The target is a CCA tRNA nucleotidyltransferase from Cytophagales, a type of enzyme that adds the CCA tail to transfer RNA. The binding site spans helices, strands and loops, mixing charged residues with aromatic and aliphatic patches.

Target sequence: MLKTIPEILNKLPGYSIFLKGVLTFKNQEYYIAGGAIRDLILNKSSNIKDIDIFVTQDIYDEVYFEKFVHYLNEFGKVEYGPYGSPRWFPNKGNLFYYDIVPYYKFNVGLGIENNINKILNQFDFTANAIAYDIKNNILLDPIDGIKDINNKILKAVRLDFPDSYISDKIKLSRLSALWFRFMHYSSKLNFVIEPLTLSWIKQNAHRIKELSTFEKYFFSPTINEDLLAVIEN

The binder is a 119-residue nanobody that starts as: QVQLVESGGGLVQAGGTLKLSCAASGSISDFNSLAWYRQAPGKQRELVASITSDGRTAYADSVKGRFTISKDNAENTLYLRMNSLKPEDTAVYYCKAYIRYFLMKRDYWGQGTQVTVSS

Structure prediction before any mutation:
Amino acid sequence: MLKTIPEILNKLPGYSIFLKGVLTFKNQEYYIAGGAIRDLILNKSSNIKDIDIFVTQDIYDEVYFEKFVHYLNEFGKVEYGPYGSPRWFPNKGNLFYYDIVPYYKFNVGLGIENNINKILNQFDFTANAIAYDIKNNILLDPIDGIKDINNKILKAVRLDFPDSYISDKIKLSRLSALWFRFMHYSSKLNFVIEPLTLSWIKQNAHRIKELSTFEKYFFSPTINEDLLAVIEN
Amino acid sequence: QVQLVESGGGLVQAGGTLKLSCAASGSISDFNSLAWYRQAPGKQRELVASITSDGRTAYADSVKGRFTISKDNAENTLYLRMNSLKPEDTAVYYCKAYIRYFLMKRDYWGQGTQVTVSS
Repeated sequence: MLKTIPEILNKLPGYSIFLKGVLTFKNQEYYIAGGAIRDLILNKSSNIKDIDIFVTQDIYDEVYFEKFVHYLNEFGKVEYGPYGSPRWFPNKGNLFYYDIVPYYKFNVGLGIENNINKILNQFDFTANAIAYDIKNNILLDPIDGIKDINNKILKAVRLDFPDSYISDKIKLSRLSALWFRFMHYSSKLNFVIEPLTLSWIKQNAHRIKELSTFEKYFFSPTINEDLLAVIEN
Repeated sequence: QVQLVESGGGLVQAGGTLKLSCAASGSISDFNSLAWYRQAPGKQRELVASITSDGRTAYADSVKGRFTISKDNAENTLYLRMNSLKPEDTAVYYCKAYIRYFLMKRDYWGQGTQVTVSS
């Protein structure tokens, strides 16, 4: 697995340029996490259309991060500038992109963490909570996500996110966003939902009434009809 | 859907000033980044200016010193003040908004407003 990850990544548009930047701007750490790593482990790397890159720093240095983003912009196109969540397109004629997430811009209601293992502990389900350390060629699996991928199990990382709105105006609770993601990805991945996670989903069935808000701001979730029937009693 | 509606475009002589507005149907304080793009006839759409939720701004080199991006959270509106306009600034100007939570990301685009700068 570790020997094949660099081979697969090197086939992605712009990865050689990205890796050169990683090795140039050594004073921060770079991790691929979430769907791209999950799909790679599932032997579905052809489904990778974008990559989430988490960047961490021992000491906050936004200027150093901005220099890295400016490097990427020299070899492609960066949208949203260096300050937000920059999106890098290595090839103008290709829709493939890298979403660059500096750690201080990742906050799901539990505060900001500059440690990748703690960031992964704030993910939605274990199969997504895996990171590849680009500089060191290390696969980090602190929550046994690989086991759950192999068994095709959707299991929550945690369920204690604040039940508050993402913002004062969005009127979508963090737990409702999580609920819709569980419904969507259990169907999309064809994963069996772990019993405690399923119990939580049933107890939170009222969150279906926030569907129009979720769709307004994010996406239309795929919901399996059999699962919906279980939720509706 | 969040909707973005641009206004304030028009015909102006070179050296003139325009102020574009973008009204949002959702709260602009909820977006991670707001931006103005432009597209001249026969050219690709390009970034003009961006502003983050905490007020950090960025500009294309071609407009630095002439254009100012700002926002008013209370009025739910994004602005672009364009000074010292040149004929090469002629384009359709688009408002763009970006929202992110966790690993979910979504873009919204306005319909555009025409700016024409005559010599």

All structures and binding effects here are computed estimates that still need experimental confirmation. Numbering runs sequentially along each chain, without an antibody scheme. Each variant is built on and compared with the template, meaning the best design so far.

How would you rate Y101D for affinity: positive, negative or null?

Result: Strongly negative, the prediction says. In the binder's CDR3 loop, Y101 hydrogen-bonds to the backbone of target V108 and nestles among V108, I166, R174, A177 and F218. With aspartate, the binder cannot be placed reliably. A short, charged side chain probably suits this largely nonpolar pocket poorly.

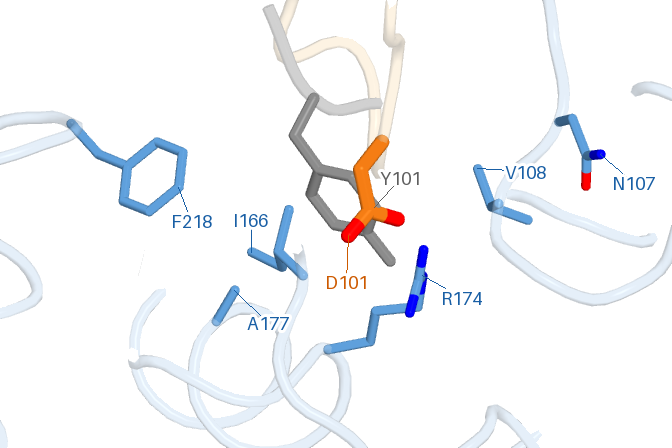
Y101D (old side chain gray, new orange) is shown with target residues in blue, including V108, I166, R174 and F218. These views use one predicted model apiece and draw its polar contacts as dashes; the text goes by what most predictions agree on, which may be fewer bonds.

Does S33D compromise binding relative to the template?

Result: No, it is a predicted improvement. In CDR1, S33 simply rests against target Y80. Aspartate keeps that contact, reaches target G84 and hydrogen-bonds to both the backbone and side chain of S85, plausibly anchoring the loop. S33D joins the template.

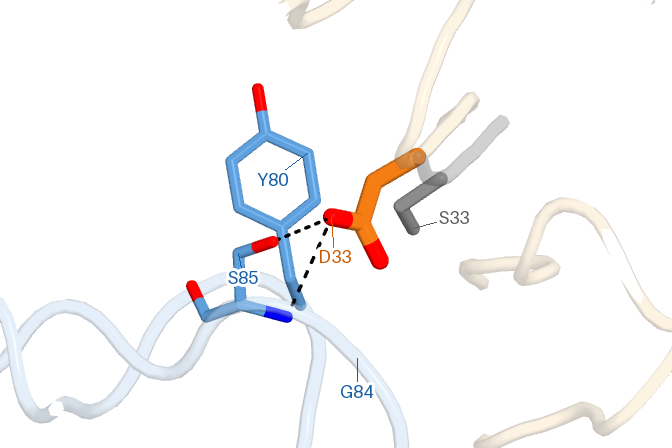
S33D is shown with target Y80, G84 and S85.

Does Y101F/R106F leave the nanobody binding better or worse than the template?

Result: Far worse, as modelled. Binder F101 stays in the pocket but loses the hydrogen bond to target V108. Further along CDR3, R106 bonds to the backbone of target E215 and F218, whereas its replacement only leans on I170 and F218. The binding pose changes too. Lost hydrogen bonds may be responsible, but neither swap can be singled out.

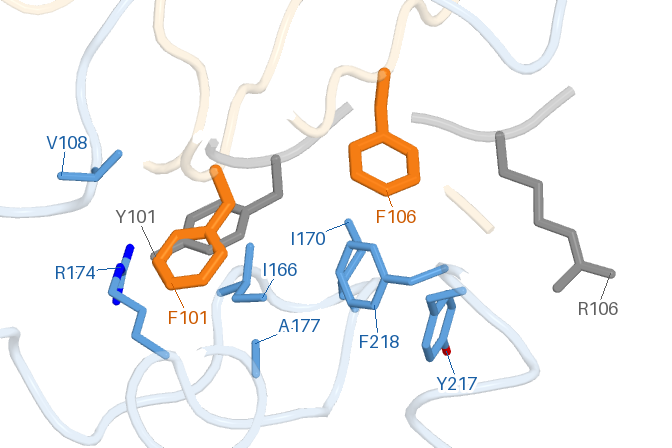
Y101F/R106F is shown with target V108, I166, I170, R174 and F218.

Is the A35G variant a poorer binder than the template?

Result: Yes, it is predicted to be poorer. The methyl group of CDR1's A35 touches target Y80, while glycine makes no lasting contact. Binder D33 also loses a hydrogen bond to target S85, suggesting that the methyl helps position its neighbours.

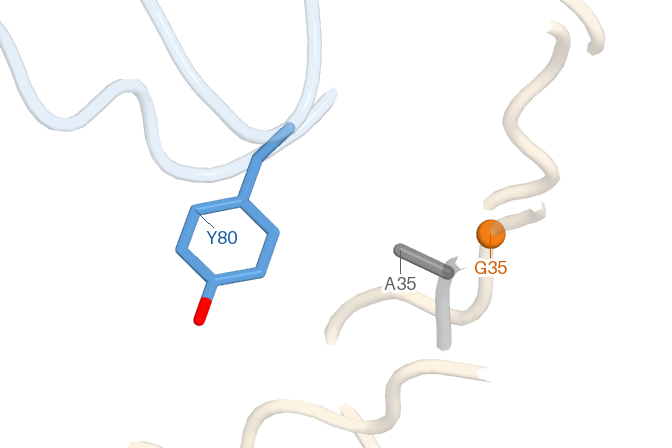
A35G appears beside target Y80.

Is the effect of K96R/F102I on affinity positive, negative or null?

Result: Negative, by a large computed margin. In CDR3, K96 forms a salt bridge with target E79 and a hydrogen bond with Y80, while F102 lies against target F106, V108, F123, D124 and R181. The variant yields no trustworthy pose, so its contacts cannot show which swap matters.

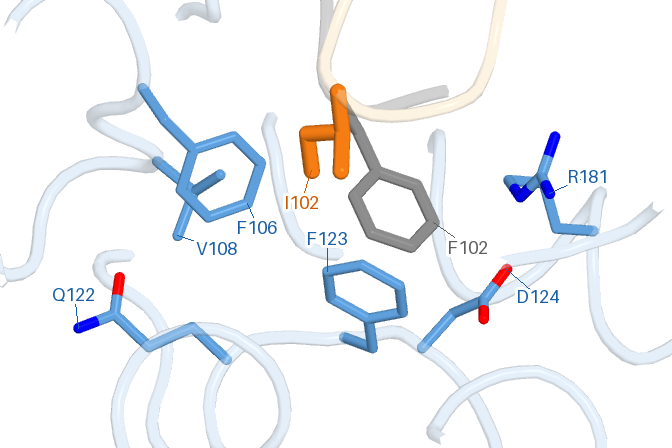
The F102I swap is shown with target F106, V108, F123 and R181.

Would you rate N32T as positive, negative or null for affinity?

Result: Sharply negative in the prediction. Both side chains at this CDR1 position only graze target S85, so direct contacts explain little. Nearby, binder D30 loses target I170, and D33 loses target Y80 and a hydrogen bond to S85. Threonine's branching may distort the loop.

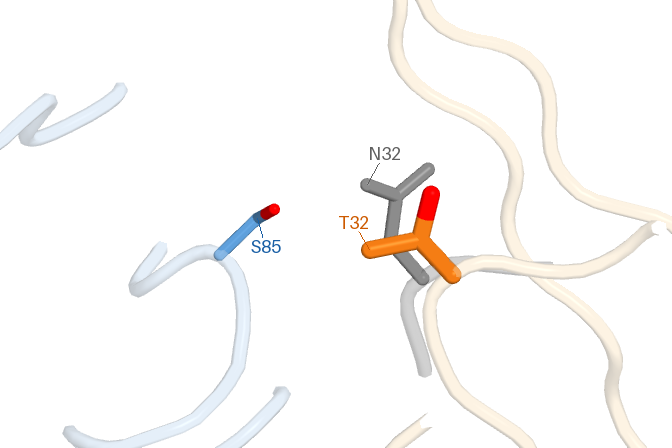
N32T appears beside target S85.

Does S29G/Y101V compromise binding compared with the template?

Result: Yes, predicted binding suffers badly. CDR1's S29 merely brushes target K169, whereas Y101 fills the pocket beside target V108, and no dependable pose emerges once both change. Valine lacks tyrosine's reach and hydroxyl, a plausible cause, though glycine may contribute.

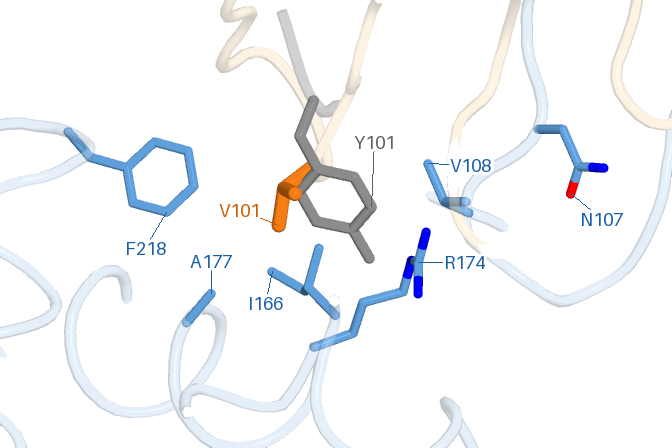
The Y101V swap is shown with target V108, I166, R174 and F218.

With Y98V, does the nanobody hold its target better or worse than the template does?

Result: Worse, by the computed estimate. CDR3's Y98 spans target Y80 and S85, but valine reaches only Y80, and binder D33 loses target G84. Binder R100 picks up contacts with S85, apparently too little to make up for the ring.

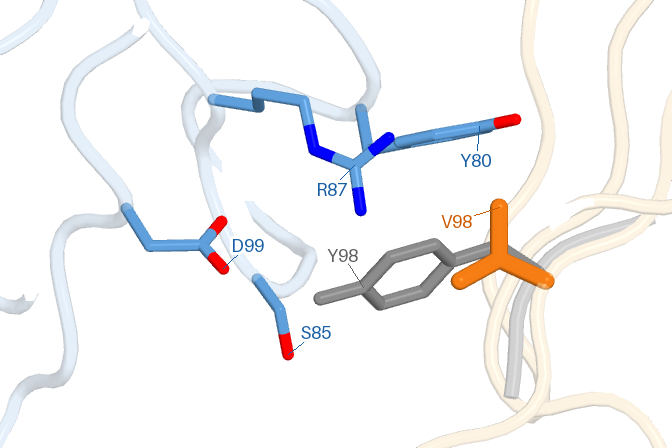
Y98V is shown with target Y80, S85, R87 and D99.

Is the R56G variant a poorer binder than the template?

Result: Yes, weaker binding is expected. In CDR2, R56 forms a salt bridge with target E62 and rests on Y83. Glycine gives up both, which seems to outweigh any relief from removing a positive charge near target K105.

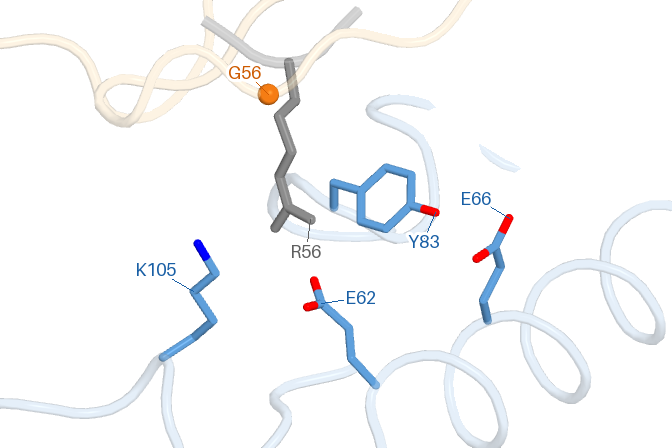
R56G is shown with target E62, E66, Y83 and K105.

Is the effect of R106E on affinity positive, negative or null?

Result: Heavily negative, as computed. Binder R106 hydrogen-bonds to the backbone of target E215 and F218, and with glutamate no convincing pose is found. Backbone carbonyls at this helix end probably welcome a positive hydrogen-bond donor and repel an acid.

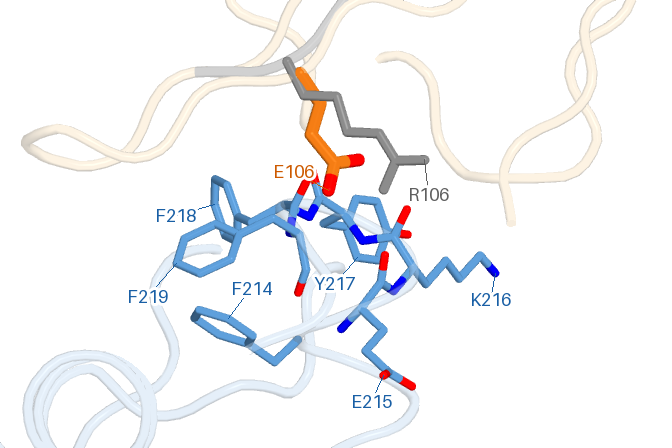
R106E, laid onto the earlier design's pose, is shown with target F214 through F219.

How would you rate F102I alone for affinity: positive, negative or null?

Result: Strongly negative in the model. Of the target residues around the binder's F102 ring, isoleucine retains only V108. Binder L103 gains target N128, but R106 loses its bond to target E215. This swap is damaging enough by itself that the earlier pairing says little about K96R.

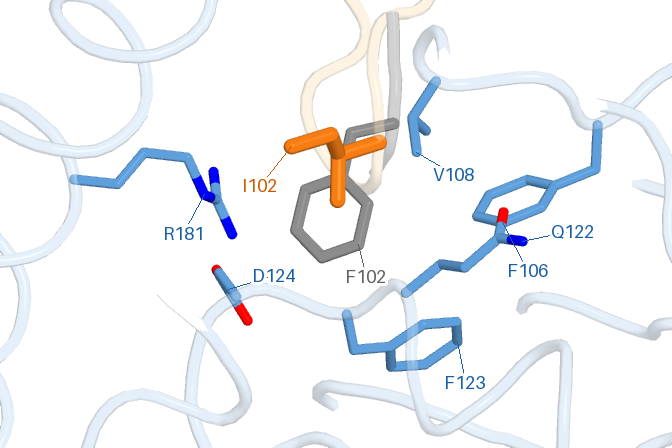
F102I is shown with target F106, V108, F123, D124 and R181.

Does D33L compromise binding relative to the template?

Result: Yes, it lowers predicted affinity. Leucine still touches target Y80 but gives up G84 and the hydrogen bonds to S85. Binder D30 and I99 gain contacts with target Y217, yet these do not appear to replace the polar anchor.

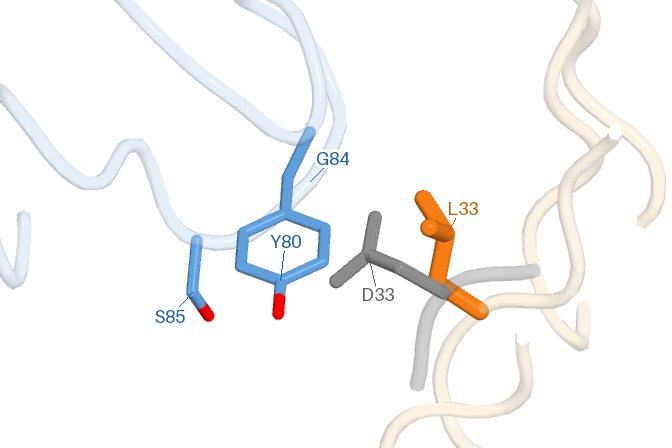
D33L is shown with target Y80, G84 and S85.

Does F102G leave the nanobody binding better or worse than the template?

Result: Better, according to the prediction. Glycine only skims target F106 and V108, abandoning the ring's broad packing, while binder L103 trades target F54 for N128. Isoleucine also brings that N128 contact, so contacts alone do not explain the gain. Perhaps glycine lets CDR3 relax, whereas branched isoleucine restricts it without the ring's compensating contacts. F102G joins S33D in the template.

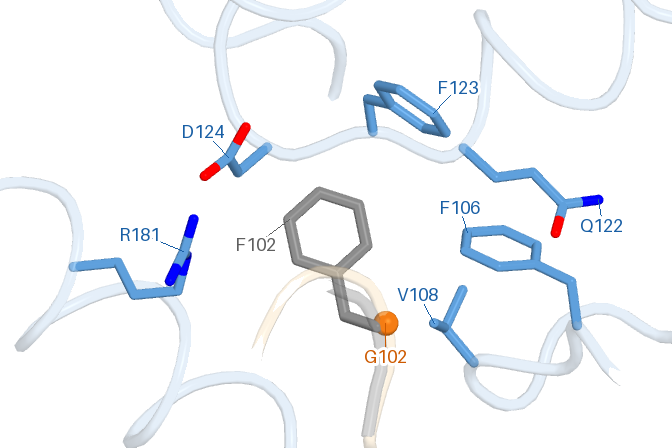
F102G is shown with target F106, V108, F123, D124 and R181.

Is the D30Y variant a poorer binder than the template?

Result: No, it is modelled as about equivalent. CDR1's D30 hydrogen-bonds to target S167 and touches K169 and I170. Tyrosine instead lies against target I166, S167 and I170, and binder F31 gains target Y217. New packing may offset the lost bond. The template keeps D30.

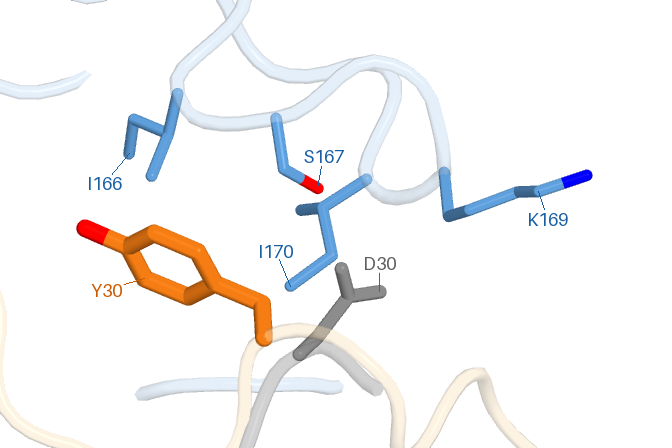
D30Y is shown with target I166, S167, K169 and I170.

Is the effect of A97V/Y108M on affinity positive, negative or null?

Result: Positive, as predicted. Neither residue at CDR3 position 97 holds a target contact. Binder Y108 hydrogen-bonds to the backbone of target K216 and Y217, which methionine hardly reaches. Meanwhile, binder R106 gains a bond to the K216 backbone and F31 meets Y217, although K96 loses its salt bridge to target E79. The benefit may be indirect, and neither swap can claim it alone. Both enter the template.

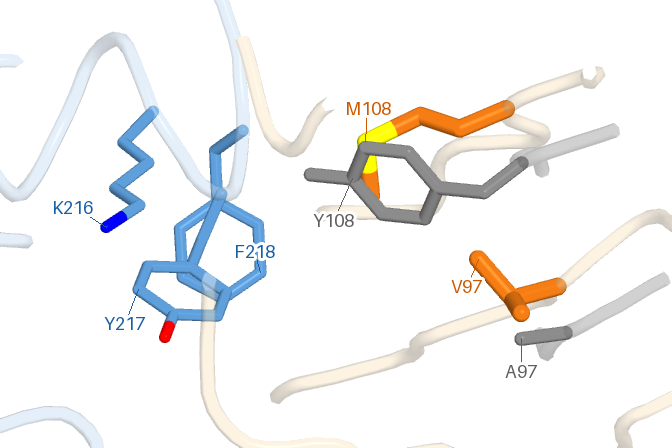
A97V/Y108M is shown with target K216, Y217 and F218.

Would you rate R100M as positive, negative or null for affinity?

Result: Negative, with a large predicted drop. CDR3's R100 forms a salt bridge with target D52, while neutral methionine settles against target S85 and K105. Binder D33 also loses packing and a hydrogen bond at target G84 and S85. Both losses may count, and K96 regaining its salt bridge does not rescue the variant.

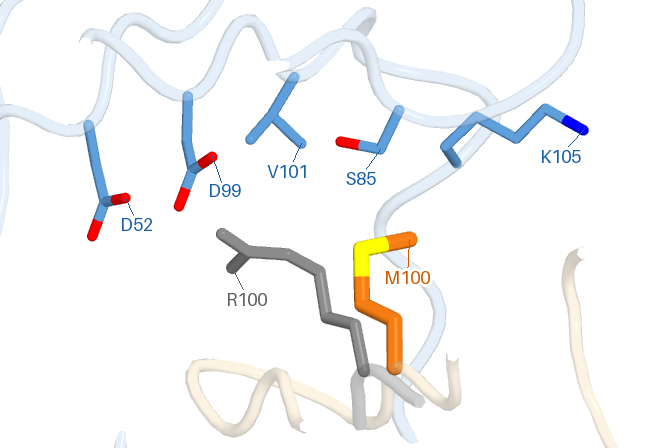
R100M is shown with target D52, S85, D99 and K105.

The best design overall carries S33D/A97V/F102G/Y108M and is predicted to bind far better than the starting nanobody.

Final sequence: QVQLVESGGGLVQAGGTLKLSCAASGSISDFNDLAWYRQAPGKQRELVASITSDGRTAYADSVKGRFTISKDNAENTLYLRMNSLKPEDTAVYYCKVYIRYGLMKRDMWGQGTQVTVSS

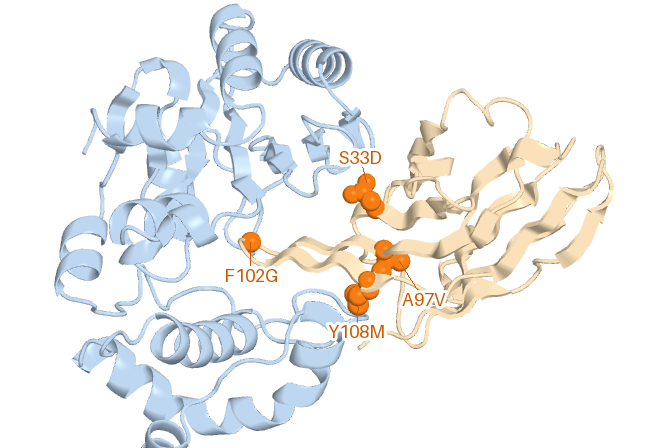
The final complex shows the target in pale blue and the binder in pale orange, with changed side chains as orange spheres.

So what does this target want? Around its Y80 to S85 loop, the predictions favor a small hydrogen-bond acceptor at binder position 33, supported by N32, the A35 methyl and the Y98 ring. They favor arginines at binder positions 56 and 100, facing target E62 and D52, and at 106, facing the backbone around E215. Tyrosine remains the preferred residue at 101, where it offers both packing and a hydrogen bond. Binder M104, in an aromatic patch, and K105, among the target's aspartates, also carry the modelled interface, though neither is varied here.

Elsewhere in CDR3, the predictions favor glycine at 102 and the V97/M108 pair, even though these residues make little direct contact. They argue against acids at 101 or 106, threonine at 32, isoleucine at 102, and nonpolar replacements for the polar anchors at 33 and 100.